# Nanobody mutations at the interface with an iron-sulfur cluster assembly accessory protein

## The starting complex

The starting design is a 116-residue nanobody (VHH) modelled against an iron-sulfur cluster assembly accessory protein from Alphaproteobacteria, possibly a single domain of that protein. No experimental data enter this work, and all structures and effects on binding are computed. Both chains are numbered sequentially, without an antibody numbering scheme.

Target sequence: MENPTVTNNALTQIEKILSKETDSSKLRISILGGGCSGFQYKYDIVTKQNADDLVLGRDKAHVLIDPMSLPFLQDATIDYVSDIAGAAFKINNPNTAAECGCGVSFSM

Starting nanobody: QVQLVESGGGLVQPGGRLRLSCAASGFTSIPDAMQWYRQSPGTERELVAAILIESGYTDYGDSVKGRFTISRDNAKTTVYLEMNSLKPEDTATYYCSAYASRRFYWGRGTQVTVSS

Modelled complex:
Amino acid sequence: MENPTVTNNALTQIEKILSKETDSSKLRISILGGGCSGFQYKYDIVTKQNADDLVLGRDKAHVLIDPMSLPFLQDATIDYVSDIAGAAFKINNPNTAAECGCGVSFSM
Amino acid sequence: QVQLVESGGGLVQPGGRLRLSCAASGFTSIPDAMQWYRQSPGTERELVAAILIESGYTDYGDSVKGRFTISRDNAKTTVYLEMNSLKPEDTATYYCSAYASRRFYWGRGTQVTVSS
């Protein structure tokens, strides 16, 4: 079981997003409940890192994962994809049976 | 085999309180997390509260923050949901869930009805 990974595509996009914010800004990714069949993901721009956060990424693209979210994201890949339907962050999560139409929810 | 058994549901007036319990048994290893979900007819199941069993770290859905508290017993086999300041919109079937070995396990649910 490994910590989630963030692809280069996602890191590049996160760098762009955070470059418009203060220098200490980071992207927090959290698990929410209540998707169409499972969890939803929440993305927050924050300036404070908690001591028990998992920190992913690189200098200009730090991603924070809180302790509650981490067990649900083991072996997941955080990606940014662009296709004819649009561009969005996508989390490929092996811990789910299905995704709903929002592309970031899962269930058992 | 795994069992999750909820108890403590019932009928209560607005502003009232209830305490739900969920007893876990049959796991080969201590679950990573346990949760309470709820579902009203015609809606999707929503996360109410979650606890990491080893550390005690908790989190809550926005609609219940400050009103509900999740906790666990010292043996880490039972989780509780203290529900205060109950509102009619809290009416739902409440399900206990456990996350272990990358799988969710579910109880049968207990009904909570908040009505005057």

In CDR2, Ala50, Leu52, Tyr57 and Asp59 gather around the target's Met68, with Leu52 and Tyr57 also reaching Pro67. In CDR3, Tyr99 lies against the target's helical Pro71 and Phe72 and hydrogen bonds to Asn95. The nanobody's Arg102 touches the target's Met1, hydrogen bonds to Asn95 and forms a salt bridge with Asp75. Its Phe104 meets the target's Phe39, Phe72 and Met108, and framework Trp106 also rests on Met108.

Each variant carries one nanobody mutation and is compared with its parent, the best design up to that point.

## CDR2 and the aromatic residues of CDR3

The L52M variant scores far below the starting design and is not carried forward. In the parent, this CDR2 leucine covers the target's Pro67 and Met68, whereas the methionine variant cannot be placed reliably. Both side chains are hydrophobic, so the branched shape and lower flexibility of leucine may be what suits this surface.

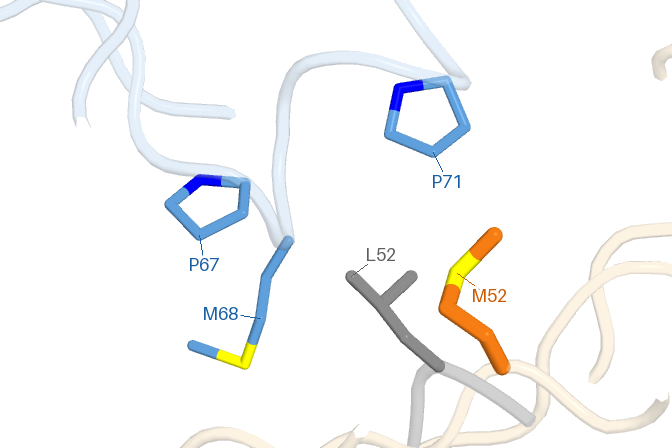
L52M near the target's Pro67, Met68 and Pro71, with the old side chain in gray, the new one in orange and target residues in blue. Only one of the repeated predictions is pictured each time, with dashes for its possible hydrogen bonds; some don't hold up in repeat predictions, and the text doesn't count them.

Y99N, in CDR3, is predicted to weaken binding greatly and is discarded. Tyrosine sets a broad ring against the target's Pro71 and Phe72 while hydrogen bonding to Asn95. With asparagine, no dependable binding mode emerges. A small amide can still make hydrogen bonds, but it probably cannot replace the ring's nonpolar surface.

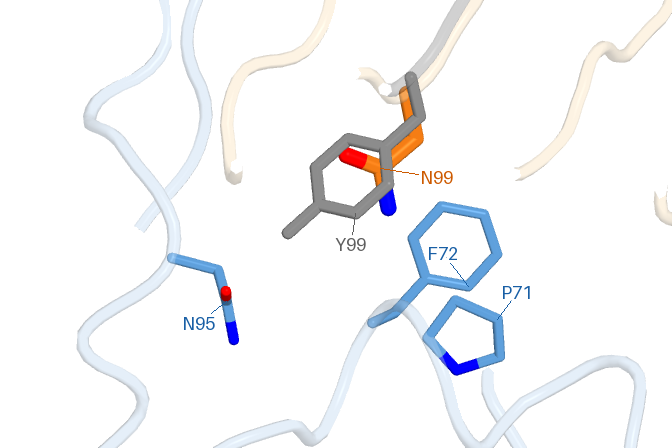
Y99N with the target's Pro71, Phe72 and Asn95.

T58A scores about level with the parent, which is retained. Threonine and alanine at this CDR2 position both only graze the target's Met68, so there seems to be little to lose by shortening the side chain. Elsewhere, the nanobody's Trp106 leaves the target's Met108 at no evident cost.

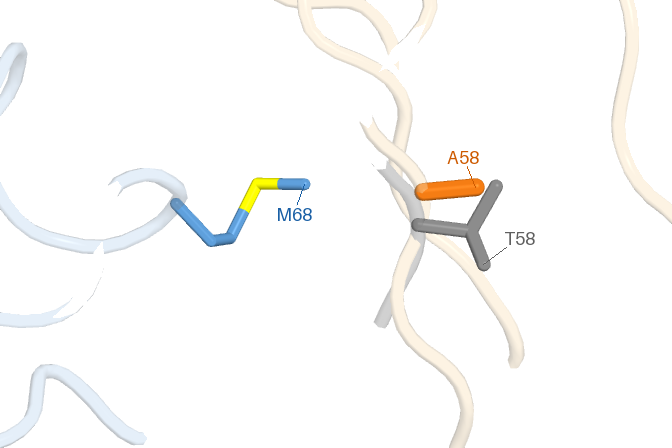
T58A beside the target's Met68.

Y105I is expected neither to help nor to hurt, and it is not adopted. The CDR3 tyrosine has no consistent contact with the target, and isoleucine merely brushes the target's Glu99. The nanobody settles somewhat differently and again gives up the contact between its Trp106 and the target's Met108.

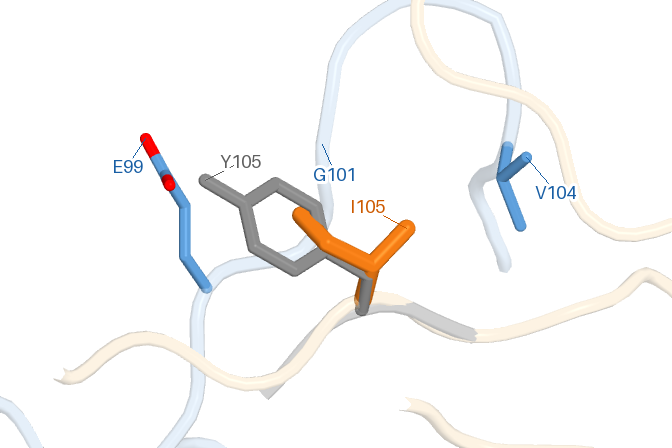
Y105I near the target's Glu99, Gly101 and Val104, with the old binder superimposed on the new pose.

D59G is inferior by the score, so Asp59 stays in CDR2. The aspartate touches the target's Met68 but also sits near Asp66, where like charges should repel. Glycine removes that charge, yet the resulting complex is too uncertain to interpret. Losing the Met68 contact or loosening the backbone may outweigh any electrostatic relief.

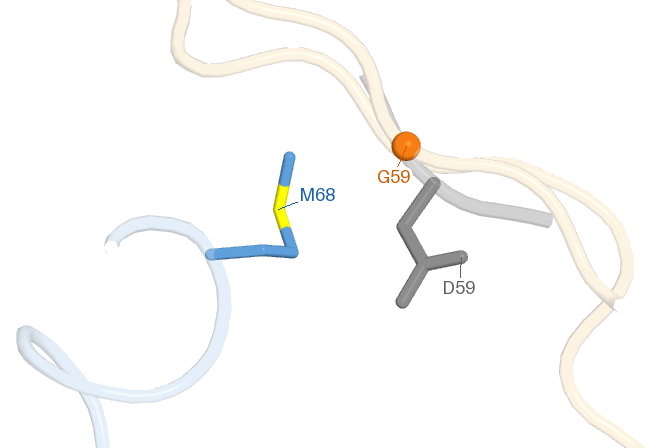
D59G beside the target's Met68.

## CDR1 and the target's helix

A33V is predicted to strengthen binding and becomes the new parent. Alanine at this CDR1 position scarcely reaches the target's Phe72, while valine fits against both Pro71 and Phe72. Its extra methyl groups plausibly fill a gap beside these nonpolar helix residues. The nanobody moves as well, and its Trp106 parts from the target's Met108.

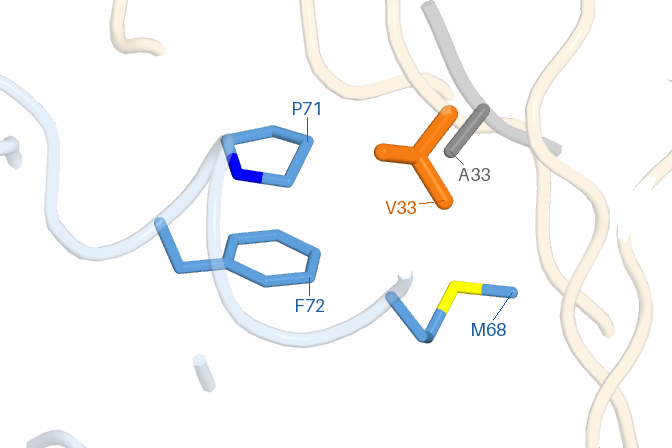
A33V with the target's Met68, Pro71 and Phe72.

On the Val33 parent, Q35S leaves the score essentially unchanged and is not kept. The CDR1 glutamine makes only glancing contact with the target's Phe72 and Met108, and the shorter serine makes none that persists. Although the binding geometry changes, those marginal contacts appear to contribute little.

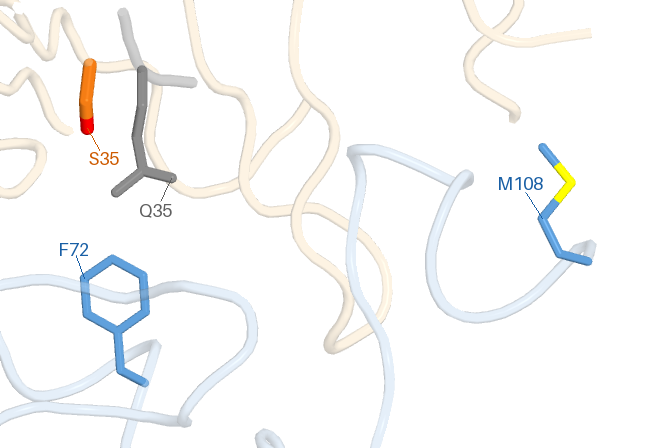
Q35S near the target's Phe72 and Met108.

## CDR3 and the target loop around Asn95

R102P is expected to hurt binding, and the arginine is retained. Its long side chain lies along the target's Met1, Asp75 and Asn95 and forms the salt bridge with Asp75. Proline only skims the target's Asn95 and Ala98 in a repositioned complex, and a new hydrogen bond from the nanobody's Ser101 to Asn95 does not make up the difference. The lost charge and reach are likely causes, although proline also restricts the loop backbone.

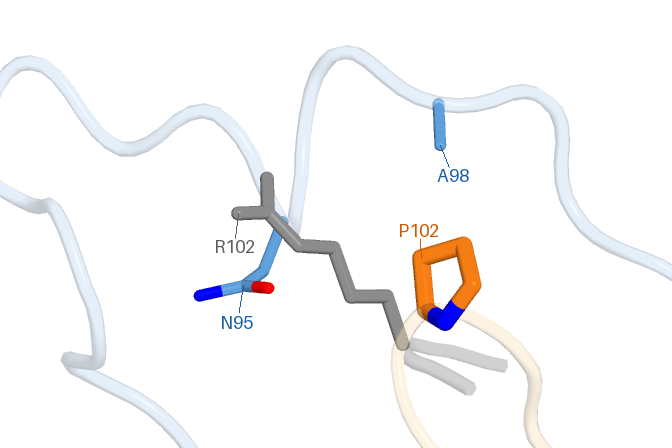
R102P near the target's Asn95 and Ala98, with the old binder superimposed on the new pose.

Y99F scores above the parent and is carried forward together with Val33. Tyrosine here contacts the target's Phe72 and hydrogen bonds to Asn95. Phenylalanine keeps the Phe72 contact and simply rests against Asn95. Taken with Y99N, this suggests that the ring is the useful part. The hydroxyl's hydrogen bond may not repay the cost of removing that group from water.

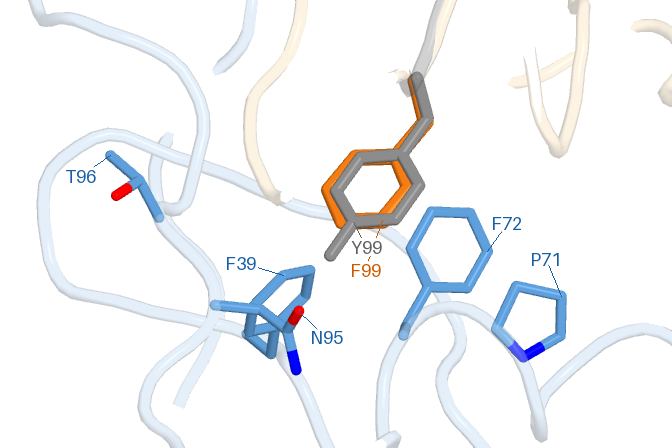
Y99F among the target's Phe39, Pro71, Phe72, Asn95 and Thr96.

F104I falls below the new parent by the score and is dropped. Phenylalanine sits among the target's Phe39, Phe72, Ala97 and Ala98. In an altered pose, isoleucine keeps all of these but Ala98, reaches the target's Gly34 and forms a backbone hydrogen bond with Thr96. In the framework, Tyr37 gains the target's Gly33 while Trp106 loses Ala98. The contacts alone do not explain the decline, but a flat ring may fit the target's phenylalanines better than a branched aliphatic group.

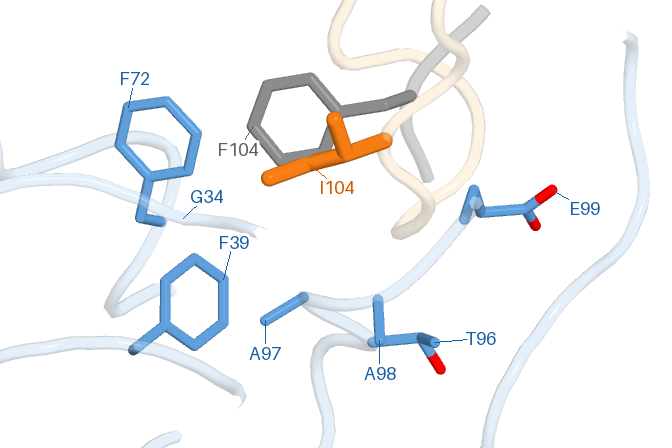
F104I with the target's Gly34, Phe39, Phe72 and the stretch from Thr96 to Glu99.

R103L is predicted to weaken binding and is also set aside. Arginine has only slight contact with the target's Thr96, whereas leucine lies against Thr96 and Phe106. Despite this gain, the nanobody's Phe104 loses the target's Ala98, and its Asp59 comes close to the like-charged target Asp66. These side effects, or the removal of a positive charge facing an acidic target, could account for the result.

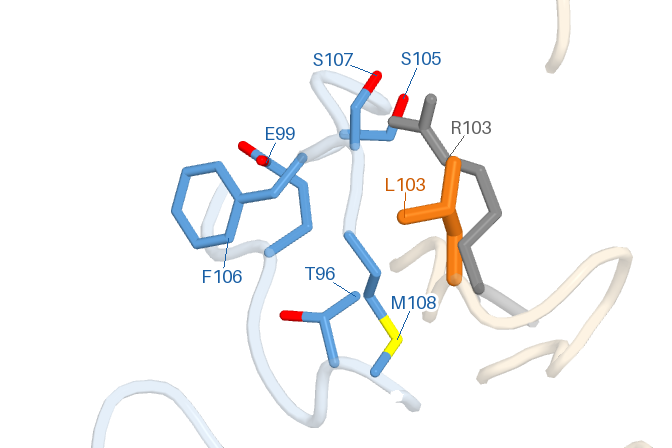
R103L near the target's Thr96, Glu99 and the segment from Ser105 to Met108.

## The target surface from Pro67 to Phe72

V33H scores far below the parent, leaving valine in place. Valine nestles against the target's Pro71 and Phe72, but histidine yields no trustworthy model of the complex. Together with A33V, this points to a small nonpolar space that alanine underfills and that a bulkier, polar imidazole does not suit.

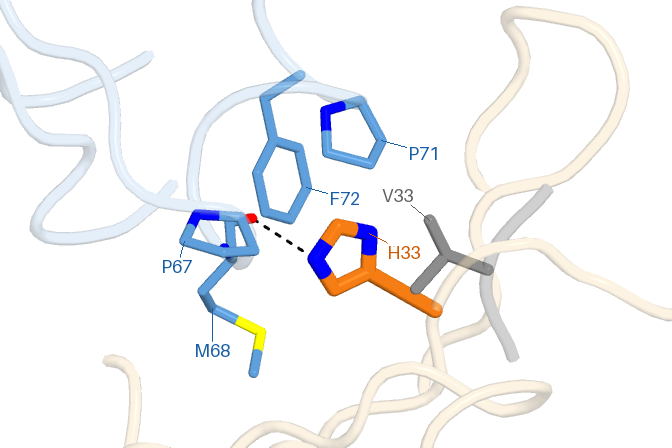
V33H with the target's Pro67, Met68, Pro71 and Phe72.

F99M is expected to hurt binding severely and is not taken further. Phenylalanine contacts the target's Phe72 and Asn95, while the methionine variant has no well-defined placement. Since tyrosine and phenylalanine both support a modelled complex and asparagine and methionine do not, the position seems to need an aromatic ring. Hydrophobicity alone appears insufficient.

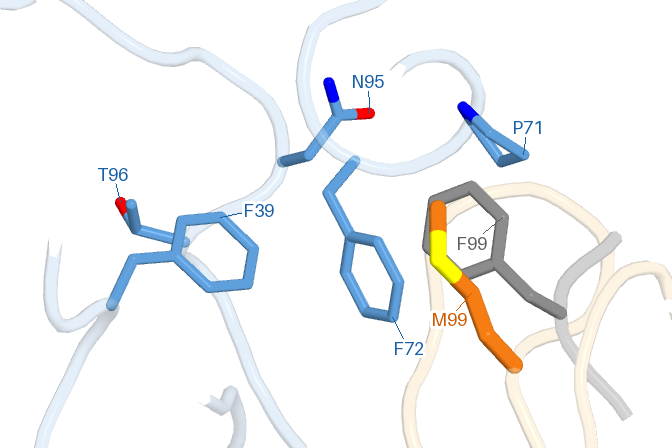
F99M among the target's Phe39, Pro71, Phe72, Asn95 and Thr96.

L52M, now made on the parent with Val33 and Phe99, is again inferior by the score, though by less than before, and Leu52 stays. This time a complex can be modelled, with methionine keeping leucine's contacts to the target's Pro67 and Met68 and extending to Pro71. However, the nanobody is displaced: its Arg102 loses a hydrogen bond to the target's Asn95, and its Phe104 loses Ala97. The longer side chain may gain locally at the expense of the CDR3 fit.

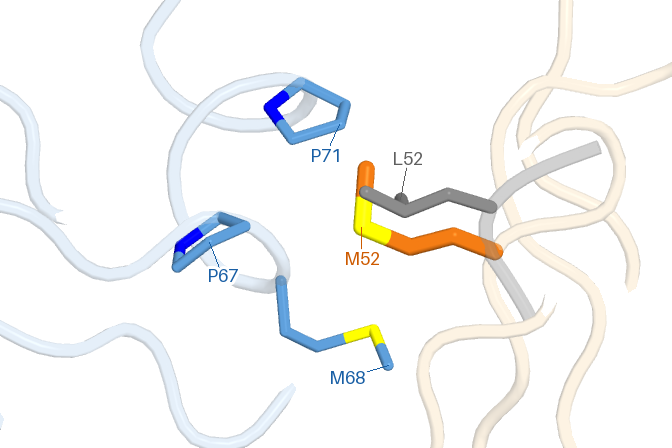
L52M on the later parent, with the target's Pro67, Met68 and Pro71.

## CDR3, CDR2 and the framework face

F104V scores below the parent and is rejected. Of the target residues that phenylalanine touches (Phe39, Phe72, Ala97 and Ala98), valine retains only Ala97. As with F104I, framework Tyr37 picks up the target's Gly33 and Trp106 loses Ala98. Both substitutions are consistent with a site that prefers a large aromatic side chain.

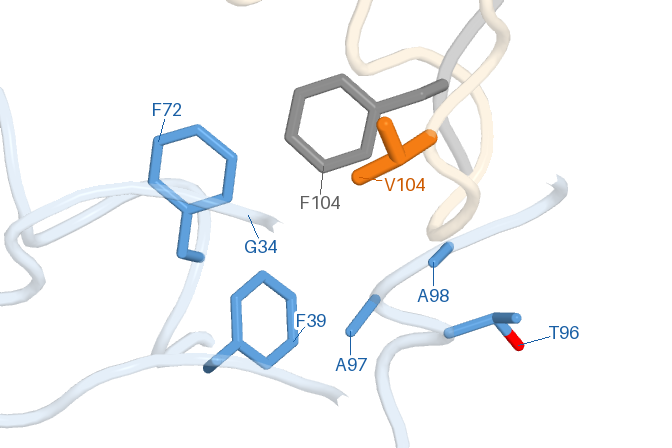
F104V with the target's Gly34, Phe39, Phe72 and the stretch from Thr96 to Ala98.

S101G is predicted to strengthen binding greatly and becomes the parent. Neither serine nor glycine at this CDR3 position has a lasting target contact, so the effect appears indirect. The nanobody reorients, bringing framework Tyr37 against the target's Phe106 and framework Glu44 against Ser105 and Phe106. In exchange, Val33 leaves the target's Phe72, Phe104 leaves Ala98, and Arg102 loses its hydrogen bond to Asn95. Glycine tolerates backbone angles that other residues disfavor, which may let CDR3 bend so that the framework engages the target's C-terminal strand.

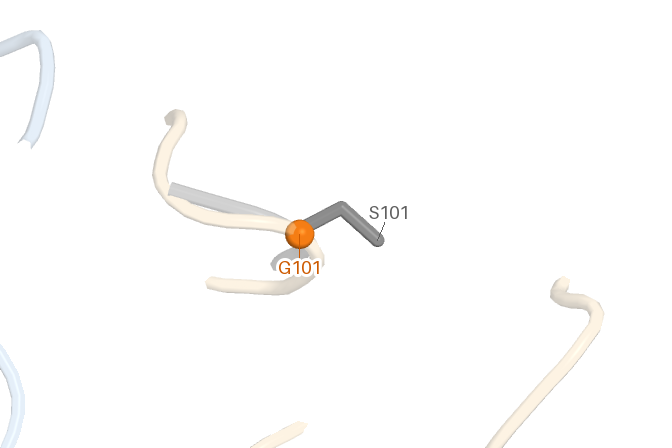
S101G, with no target residue close enough to be drawn.

Y57A scores far below the Gly101 parent, so the tyrosine is kept. Its CDR2 ring spans the target's Asp52, Pro67 and Met68, whereas alanine hardly reaches Met68. The nanobody's Val33 regains the target's Phe72 and its Arg102 regains the hydrogen bond to Asn95, but Glu44 loses its hydrogen bond to the target's Ser105 and its contacts with Ser105 and Phe106. The ring therefore seems both to cover its own patch and to support the orientation that engages the framework.

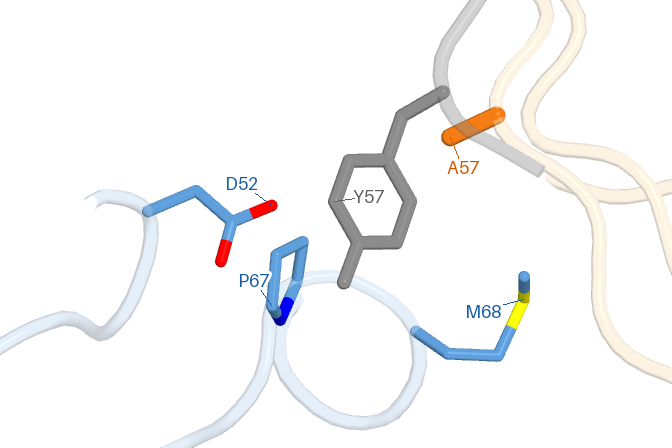
Y57A with the target's Asp52, Pro67 and Met68.

## The final complex

The best design combines A33V, Y99F and S101G. It scores far above the starting nanobody, and its interface is predicted with confidence.

Final nanobody: QVQLVESGGGLVQPGGRLRLSCAASGFTSIPDVMQWYRQSPGTERELVAAILIESGYTDYGDSVKGRFTISRDNAKTTVYLEMNSLKPEDTATYYCSAFAGRRFYWGRGTQVTVSS

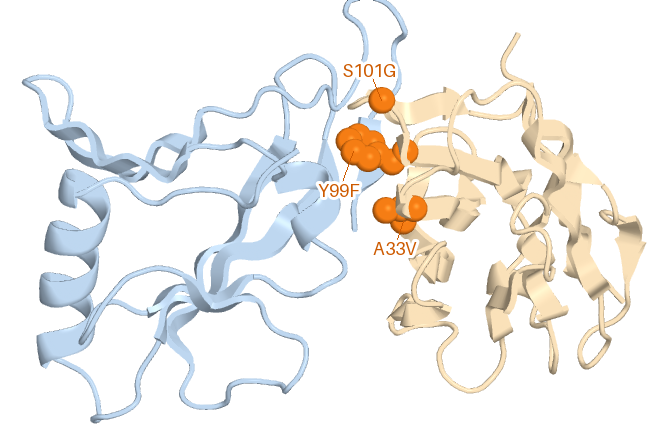
The whole final complex, with the target in pale blue, the binder in pale orange and side chains that differ from the start as orange spheres.

## What the predictions favor at this target

The predictions favor close-fitting, largely nonpolar cover for the target's surface from Pro67 to Phe72. On the nanobody, this means a branched leucine at 52 and a broad tyrosine at 57 over the target's Pro67 and Met68, with Ala50 and Asp59 alongside Met68. A compact valine at 33 suits the target's Pro71. Aromatic rings at 99 and 104 flank the target's Phe72, with phenylalanine the best residue tried at each.

Arginine is preferred at nanobody positions 102 and 103, which in the final model form salt bridges with the target's Asp75 and Glu99, respectively. Glycine is favored at 101, probably for its backbone freedom. The framework completes the modelled interface along the target's C-terminal segment. Nanobody Tyr37, Glu44, Arg45 and Trp106 surround the target's Phe106, while Arg45 and Leu47 make backbone hydrogen bonds to the strand from Ser105 to Ser107.

The changes to avoid, by these predictions, are removing the rings at 57, 99 or 104, placing histidine at 33, methionine at 52 or glycine at 59, and exchanging the arginines at 102 and 103 for proline and leucine. The substitutions tried at 35, 58 and 105 make little difference. An added local contact is not enough by itself, since the variants with Met52 and Leu103 each gain contact while losing some elsewhere, and both score below their parent.